The binder, an antibody Fv, covers a largely helical surface of valine--tRNA ligase from Acinetobacter populi. Two helical stretches rich in lysine, glutamine and glutamate make up most of the site, and a small nonpolar region lies around the loop between them. The target sequence may represent a single domain of the enzyme.

Target sequence: MRTNSISIRLIPKAELGRLQKDLNKIQKQHDQITTKLSNEGFVAKAPAAVVEGKKAKLAEFADQLAKIKANMEQIAAL

Starting design: VH: EVQLVESGGGLVQPGGSLRLSCAASGFTLKYWEIHWVRQAPGKGLEWVASIYALEGSTSYADSVKGRFTISADTSKNTAYLQMNSLRAEDTAVYYCARPDDFDSDYDDTGGFGYWGQGTLVTVSS VL: DIQMTQSPSSLSASVGDRVTITCRASQSINNRLAWYQQKPGSAPSLLIYSASTLESGVPSRFSGSRSGTDFTLTISSLQPEDFATYYCQQSSGSPPWTFGQGTKVEIK

Computed backbone of the complex, before any changes:
């Protein structure tokens, strides 16, 4: 038995709510790392691998924030 | 979306071996601590091991030292738990988990915000 | 190793009740204490980290507090979905990151 294509139905208000919760969490984490990397004492004293790791995480959070915001804009335009 | 998916559980005799996998998606595993936590049937949670692949550092609970080895393949975005010399008391659901990144001090691992669904390991004759 | 003494081991409560669960650390762990909820057949989910900070998406009826090495999880008005087992976990310094033994919250 072959099924026809399955339509995924978006519920725009519910999806925007979920994306807003994700945005809030990622924004908080992004801002916390930004503050840490702005601290000259931390950057000077921490092991290089720790600083490298936080910089990489910051870049990933920034990318995630951009993607979440883009998705929210697309859904809001529907 | 951050996801962790464990696999490799099953039935094994005492003295046997299994390798568990923790496939990560939605983040680059190399930059995050990955932890294994187990739960024996009807019991509480027990931390087992951790790896931080960026630094190459690993840690183990005393109950598994010398028998279990945690590793990561960053090209596959996957962590592994090699379990050797298995005993009946190793019977448990094994979860992999990742912390949220907290900023009170460097190396702060706060709470585990992300968990896989778990994989059951049964060690029985 | 740091031992986490969690109490009570179980409790019975009605919807709407205020519930408190405590953990005591065997030595100072600063604020490095997390609380988890676990329902049967599911992985634990994080409720609170850093002793008192609510994880995103967790209802505001959950709160955490610290007094020295004593930590408390409070549910201000118990809801039907809150019947579960709760664990504390310390993450101070070096592993192991020890858990409390758990508290099962049951419907009265």
């Amino acid at each position: 038995m072959r099924t026809n294509s399955i339509s995924i139905r978006l519920i725009p208000k519910a999806e925007l709510g979920r994306l807003q919760k994700d945005l809030n969490k990622i924004q908080k984490q992004h801002d916390q790392i930004t503050t840490k990397l702005s601290n000259e004492g931390f950057v000077a004293k921490a092991p290089a691998a720790v600083v490298e790791g936080k910089k990489a995480k910051l870049a990933e959070f920034a990318d995630q924030l951009a993607k979440i915001k883009a998705n929210m804009e697309q859904i809001a335009a529907l | 979306e951050v996801q962790l998916v464990e696999s490799g559980g099953g039935l094994v005799q005492p003295g046997g071996s299994l390798r568990l996998s923790c496939a990560a998606s939605g983040f680059t595993l190399k930059y995050w601590e990955i932890h294994w936590v187990r739960q024996a049937p009807g019991k509480g949670l027990e931390w087992v091991a951790s790896i931080y692949a960026l630094e190459g550092s690993t840690s183990y609970a005393d109950s598994v030292k010398g028998r279990f080895t945690i590793s990561a393949d960053t090209s596959k975005n996957t962590a592994y738990l090699q379990m050797n010399s298995l005993r009946a008391e190793d019977t448990a659901v094994y979860y992999c988990a990742r912390p949220d990144d907290f900023d009170s001090d460097y190396d702060d691992t706060g709470g585990f915000g992300y968990w896989g669904q778990g994989t059951l390991v049964t060690v029985s004759s | 190793d740091i031992q986490m003494t969690q109490s009570p081991s179980s409790l019975s409560a009605s919807v709407g009740d205020r519930v408190t669960i405590t953990c005591r650390a065997s030595q100072s762990i600063n604020n490095r204490l997390a609380w988890y909820q676990q329902k049967p057949g599911s992985a634990p989910s994080l409720l609170i980290y850093s002793a008192s900070t609510l994880e995103s998406g967790v209802p505001s009826r959950f709160s955490g507090s610290r007094s020295g090495t004593d930590f408390t999880l409070t549910i201000s008005s118990l809801q039907p979905e809150d019947f579960a087992t709760y664990y504390c976990q310390q993450s101070s310094g070096s592993p192991p990151w020890t858990f409390g033994q758990g508290t099962k919250v049951e419907i009265k």

Residues are numbered sequentially along each chain, and binder residues are marked heavy or light. All structures and outcomes are computed, with each effect inferred by comparing predicted interfaces, and none is measured. Each trial is made on the parent sequence, meaning the best design up to that point, and is compared with it.

## Trial 1: light S56E

Light Ser56, in CDR-L2, hydrogen bonds to the backbone of target Lys21 and rests against Lys25. With S56E, the modelled complex seems more tightly bound, and the variant becomes the parent sequence.

Light Glu56 lies along target Lys21, Asn24 and Lys25 and hydrogen bonds to Asn24. The longer side chain probably helps by covering more of the helix, and its charge suits the nearby lysines, although no salt bridge appears. The gain comes despite heavy Tyr106 losing contact with target Phe42 and Ala46.

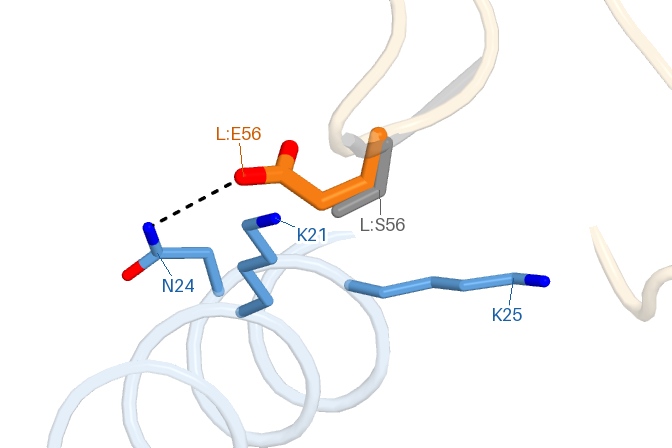
Light S56E beside target Lys21, Asn24 and Lys25, with the old side chain in gray, the new one in orange and target residues in blue. In every panel, a dashed line is a polar contact in that particular model; the text follows the consensus of the predictions, so the two can differ.

## Trial 2: heavy L54T

Heavy Leu54, in CDR-H2, only grazes target Ala49, Glu52 and Gly53. In the L54T variant, predicted binding is weaker than in the parent sequence, so leucine stays.

Heavy Thr54 sits against target Ala49, and heavy Asp100 gains a backbone hydrogen bond to target Gln29. These contacts do not explain the decline, though a shorter, more polar side chain may shield this helix face less well.

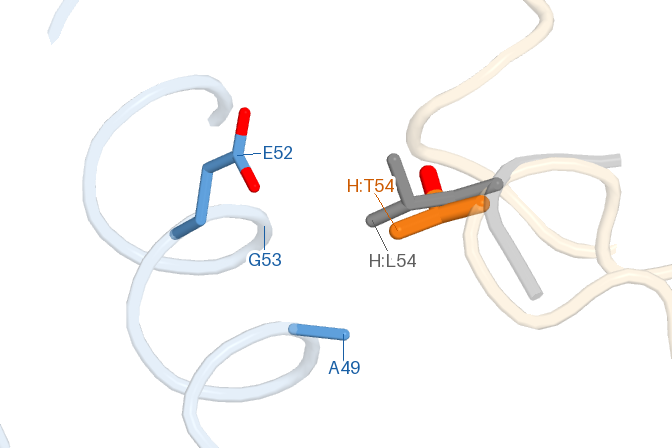
Heavy L54T with target Ala49, Glu52 and Gly53.

## Trial 3: heavy D107Y

Heavy Asp107, in CDR-H3, has no stable contact with the target. Per the model, D107Y probably enhances recognition of the target, and the replacement is carried forward.

Heavy Tyr107 lies against target Val50. Elsewhere, heavy Tyr106 regains target Phe42, heavy Leu54 meets target Glu52, and heavy Asp101 meets target Ile33. An aromatic ring likely suits the nonpolar region better than a carboxylate, which is costly to strip of water, and it may also help seat the neighboring residues.

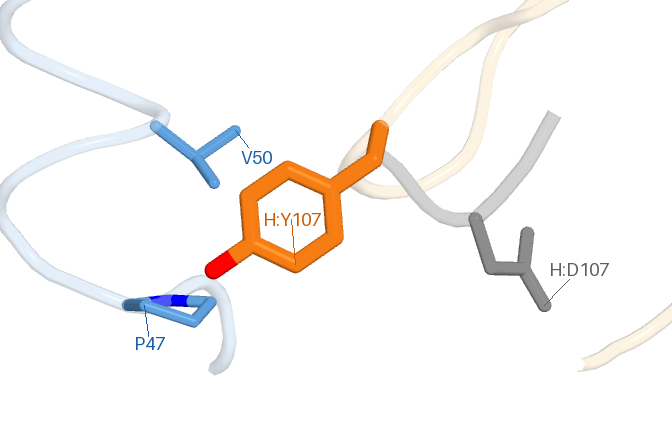
Heavy D107Y with target Pro47 and Val50.

## Trial 4: heavy T28L

Heavy Thr28, in CDR-H1, hydrogen bonds to target Glu60 through both its backbone and its side chain. With T28L, the predicted complex seems much more loosely bound, and the replacement is dropped.

Heavy Leu28 keeps the backbone bond but has no hydroxyl to offer, and heavy Asp101 loses its contact with target Ile33. The likely cost is that the Glu60 carboxylate faces a hydrocarbon where it had a hydrogen bond donor.

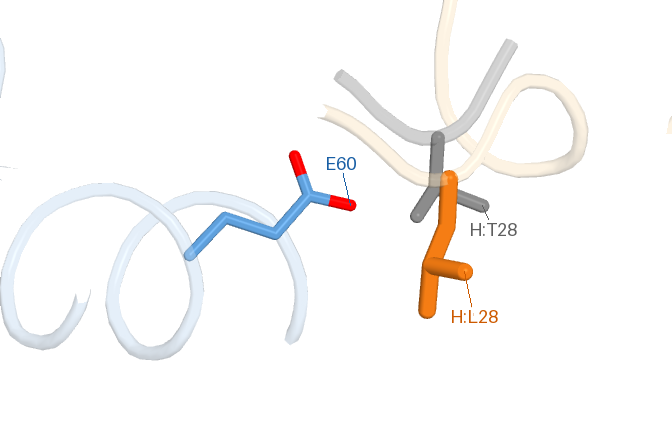
Heavy T28L with target Glu60.

## Trial 5: heavy Y52D

Heavy Tyr52, in CDR-H2, hydrogen bonds to the backbone of target Ala49. In the Y52D variant, binding is predicted to be far weaker than in the parent sequence, which is retained.

The model cannot place this variant reliably, so its contacts are unknown. Aspartate is much shorter than tyrosine and cannot donate a hydrogen bond to a backbone carbonyl. It probably also brings an unpaired charge to a mostly nonpolar spot.

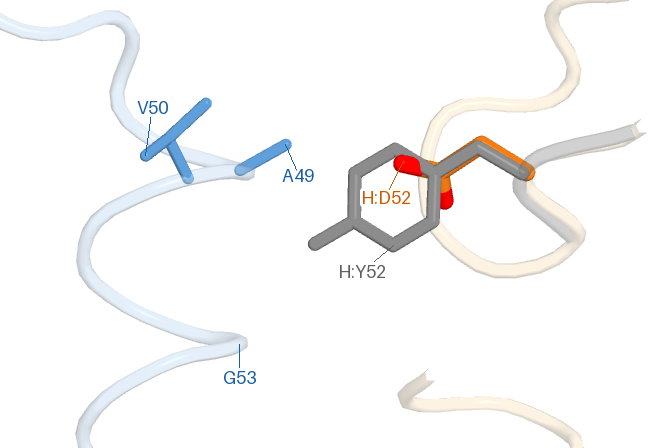
Heavy Y52D laid onto the parent sequence's pose, with target Ala49, Val50 and Gly53.

## Trial 6: heavy D101A

Heavy Asp101, in CDR-H3, forms salt bridges with target Lys54 and Lys57, touches Ile33, and hydrogen bonds to Gln29 through its backbone. Per the model, D101A probably leaves recognition of the target intact. The parent sequence is unchanged.

Heavy Ala101 keeps the backbone bond and nestles against target Gln29, Ile33 and Phe61, while heavy Glu33 picks up a salt bridge with target Lys57. Nonpolar contact and a substitute charge partner plausibly offset the lost carboxylate. A residue that forms salt bridges is not necessarily indispensable.

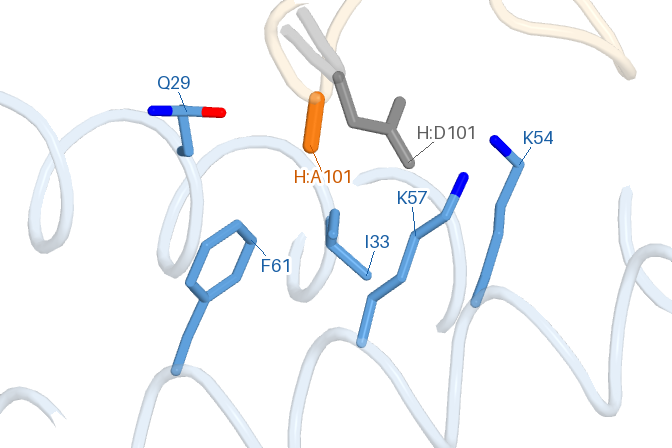
Heavy D101A with target Gln29, Ile33, Lys54, Lys57 and Phe61.

## Trial 7: heavy F27I

Heavy Phe27, in CDR-H1, makes only glancing contact with target Glu60. With F27I, the computed complex seems more loosely bound, and phenylalanine is kept.

Heavy Ile27 merely brushes target Glu60 and Gln64, and heavy Leu54 loses contact with target Ala49. The direct contacts explain little. An aromatic residue here often supports the fold of CDR-H1, so the replacement may disturb how the loop presents its other residues.

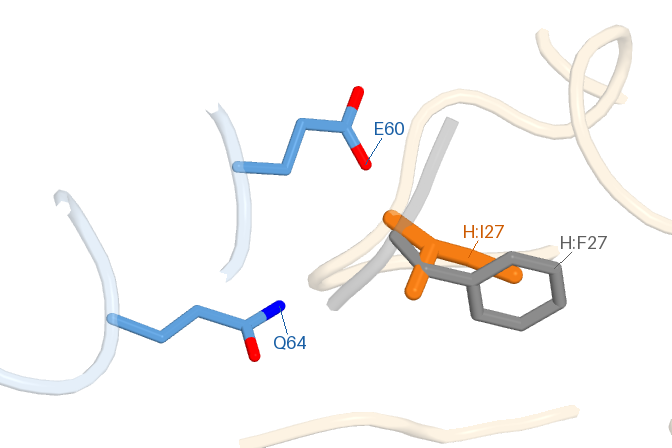
Heavy F27I with target Glu60 and Gln64.

## Trial 8: heavy Y106N/light Y49G

Heavy Tyr106, in CDR-H3, covers target Phe42, Ala46, Pro47 and Val50, while light Tyr49, a framework residue, hydrogen bonds to target Lys28. In the heavy Y106N/light Y49G variant, predicted binding is far weaker than in the parent sequence, and neither replacement is kept.

No dependable binding mode emerges. Asparagine is small and polar for the nonpolar region, and glycine has no side chain to reach target Lys28. Either change could be damaging, and this trial cannot separate them.

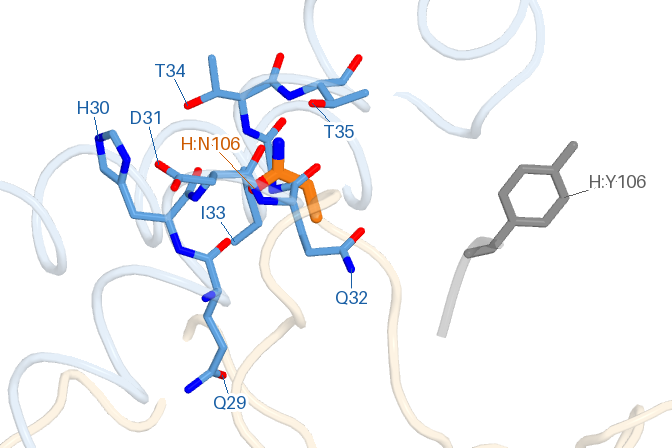
Heavy Y106N laid onto the parent sequence's pose, with target residues Gln29 through Thr35.

## Trial 9: heavy F102K/S104M

In CDR-H3, heavy Phe102 lies across target Lys25, Lys28 and Gln29. Heavy Ser104 hydrogen bonds to target Lys54 and, through its backbone, to Lys36. Per the model, F102K/S104M probably impairs recognition of the target severely, so the parent sequence stands.

The position of the binder becomes uncertain. A lysine at heavy position 102 would put positive charge beside target lysines, and methionine lacks the serine hydroxyl. Repulsion is a plausible cause, but neither replacement is tested alone.

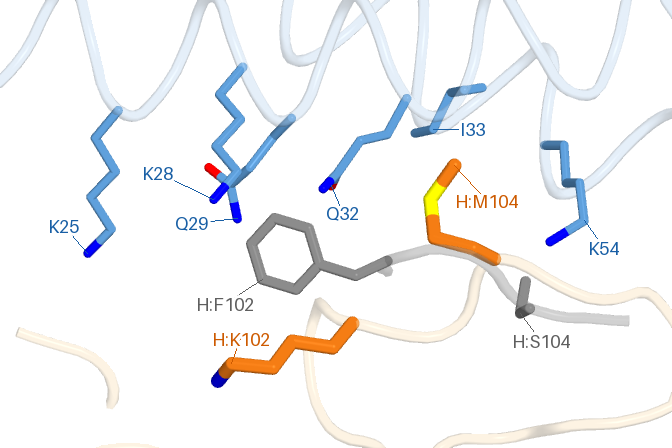
Heavy F102K/S104M with target Lys25, Lys28, Gln29, Gln32, Ile33 and Lys54.

## Trial 10: heavy Y107K

Heavy Tyr107 rests on target Val50. With Y107K, the modelled complex seems much more loosely bound, and tyrosine remains.

The prediction does not settle on a pose. Lysine removes the ring and adds positive charge near a lysine-rich surface. Since tyrosine also outperforms aspartate here, the position appears to prefer an uncharged aromatic side chain to a charge of either sign.

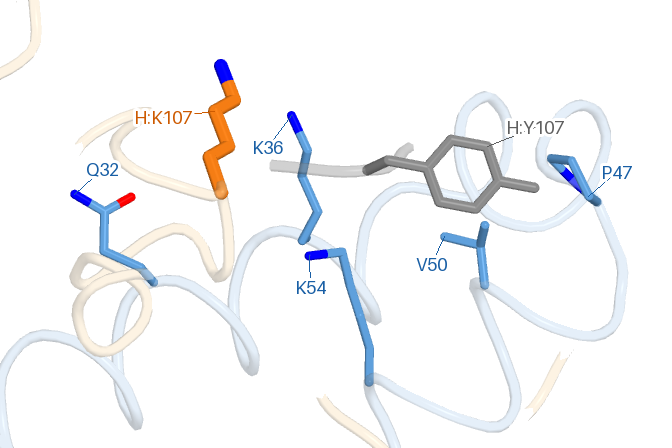
Heavy Y107K laid onto the parent sequence's pose, with target Gln32, Lys36, Pro47, Val50 and Lys54.

## Trial 11: heavy Y106P

Heavy Tyr106 spans target Phe42, Ala46, Pro47 and Val50. In the Y106P variant, computed binding is weaker than in the parent sequence, and the replacement is discarded.

Heavy Pro106 only skims target Phe42 and Val50. Heavy Leu54 also loses target Glu52, and heavy Asp101 loses target Ile33. Proline is nonpolar but probably too small to cover this region, and its constrained backbone may reshape CDR-H3. The result suggests that the tyrosine matters in its own right, although it does not apportion the loss in trial 8.

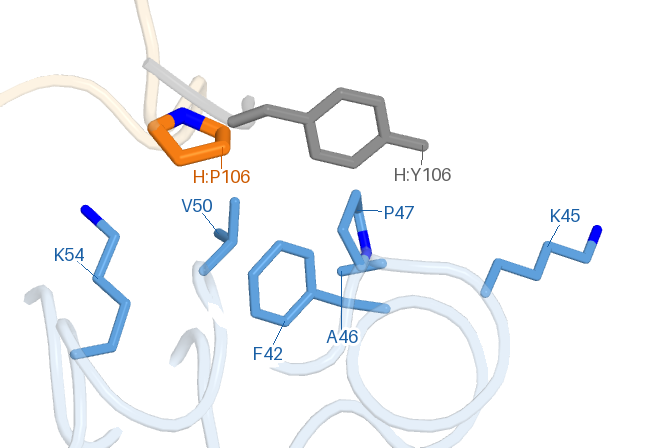
Heavy Y106P with target Phe42, Lys45, Ala46, Pro47, Val50 and Lys54.

## Trial 12: heavy E33Q/light E55D

Heavy Glu33, in CDR-H1, has no lasting contact with the target. Light Glu55, in CDR-L2, lies against target Lys25 and forms a salt bridge with it. Per the model, heavy E33Q/light E55D probably enhances recognition of the target, and both replacements enter the parent sequence.

Heavy Gln33 likewise makes no lasting contact, and light Asp55 keeps the salt bridge with a shorter side chain. Heavy Tyr52 now sits against target Ala49, and the backbones of heavy Asp103 and Ser104 hydrogen bond to target Gln32 and Lys54, respectively. Heavy Tyr106 loses target Val50. The benefit may come indirectly from a better seating of the loops, and it cannot be assigned to either replacement.

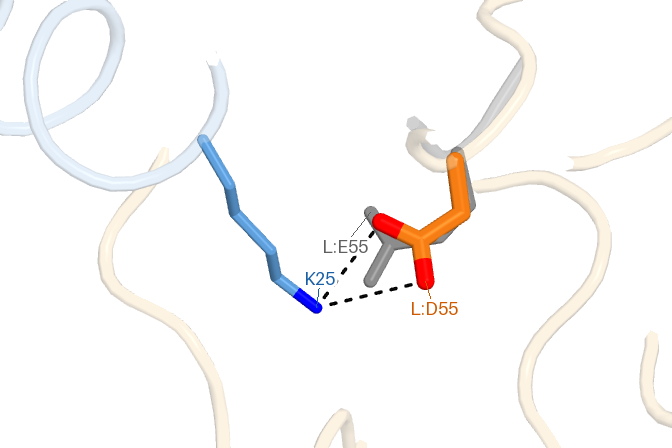
Light E55D with target Lys25.

## Trial 13: heavy S104Y

Heavy Ser104 hydrogen bonds to target Lys54 through its side chain and its backbone. With S104Y, the predicted complex seems about as tightly bound, and the parent sequence keeps serine.

Heavy Tyr104 only brushes target Lys36 and Lys54. Also lost are the salt bridge from heavy Asp105 to target Lys36, the backbone bond from heavy Asp103 to target Gln32, and the packing of heavy Tyr52 on target Ala49. New contacts of heavy Asp100 with target Gln29 and heavy Tyr106 with target Val50 may compensate. The serine hydroxyl appears dispensable, so its loss alone is unlikely to explain trial 9.

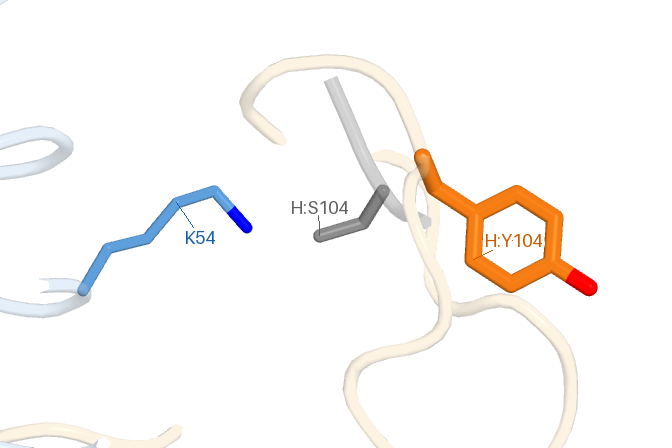
Heavy S104Y with target Lys54.

## Trial 14: heavy F102L

Heavy Phe102 lies against target Lys25, Lys28 and Gln29. In the F102L variant, predicted binding is about as strong as in the parent sequence, and the replacement is not adopted.

Heavy Leu102 still reaches target Lys28 and Gln29 but not Lys25. The backbone bond to Gln29 passes from heavy Asp101 to heavy Asp100, while heavy Asp101 loses target Ile33 and heavy Ser104 loses its backbone bond to target Lys54. A sizeable nonpolar side chain, aromatic or not, seems sufficient to cover the hydrocarbon portions of these target side chains.

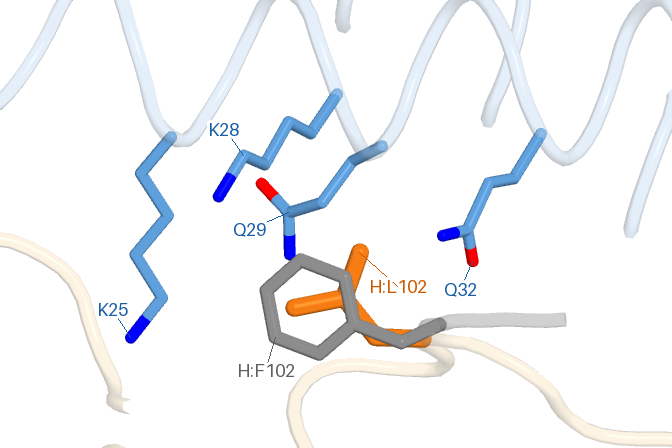
Heavy F102L with target Lys25, Lys28, Gln29 and Gln32.

## Trial 15: heavy E55F/D100Q

Heavy Glu55, in CDR-H2, touches target Ala49, and heavy Asp100, in CDR-H3, forms a salt bridge with target Lys25. Per the model, E55F/D100Q probably impairs recognition of the target severely, and both replacements are rejected.

The binder adopts a different pose, in which heavy Phe55 meets target Leu16 and Ala76, outside the original site, and heavy Gln100 has no stable partner. Losing the charge pair may loosen the original arrangement, and an exposed phenylalanine may favor another surface. Their separate effects are unknown.

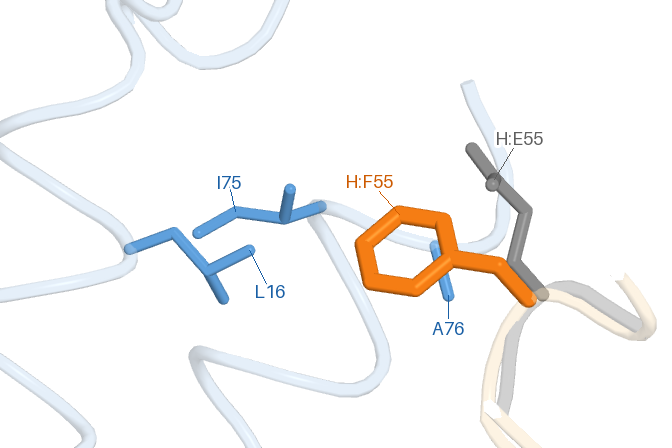
Heavy E55F, with the parent sequence laid onto the new pose beside target Leu16, Ile75 and Ala76.

## Final design and target preferences

The best design is the variant from trial 12, which carries heavy E33Q/D107Y and light E55D/S56E. It is predicted to bind far better than the starting design, with a confidently modelled interface.

Final design: VH: EVQLVESGGGLVQPGGSLRLSCAASGFTLKYWQIHWVRQAPGKGLEWVASIYALEGSTSYADSVKGRFTISADTSKNTAYLQMNSLRAEDTAVYYCARPDDFDSDYYDTGGFGYWGQGTLVTVSS VL: DIQMTQSPSSLSASVGDRVTITCRASQSINNRLAWYQQKPGSAPSLLIYSASTLDEGVPSRFSGSRSGTDFTLTISSLQPEDFATYYCQQSSGSPPWTFGQGTKVEIK

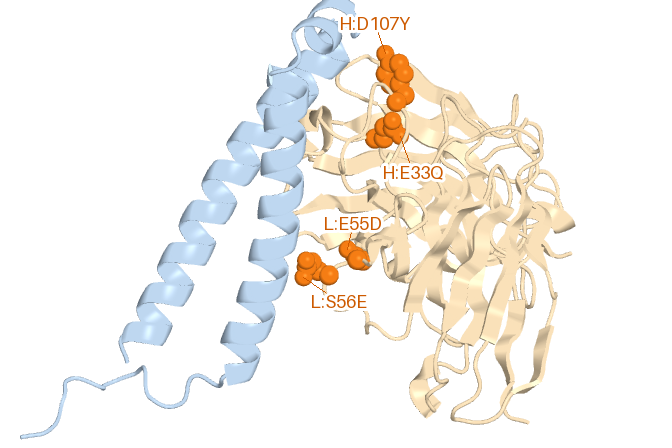
The final complex, with the target in pale blue, the binder in pale orange and side chains that differ from the starting design as orange spheres.

The predictions favor aromatic cover for the nonpolar region formed by target Phe42, Ala46, Pro47, Ala49 and Val50. Heavy Tyr106 and Tyr107 supply it, along with heavy Tyr52, which also bonds to the target backbone, and leucine is preferred to threonine at nearby heavy position 54. Target Glu60 appears to need a hydrogen bond donor such as heavy Thr28, and phenylalanine is preferred to isoleucine at heavy position 27.

Along the helix bearing target Lys21, Lys25 and Lys28, the favored arrangement has acidic residues at light positions 55 and 56 and phenylalanine or leucine at heavy position 102. Heavy Asp100 and light Tyr49 also engage these lysines, though their importance is not isolated. Heavy positions 101 and 104 are more permissive, accepting alanine and tyrosine, respectively.

The predictions argue against adding lysine to CDR-H3 opposite this lysine-rich surface, putting charged or small residues in place of the tyrosines over the nonpolar region, and leaving target Glu60 without its side-chain partner.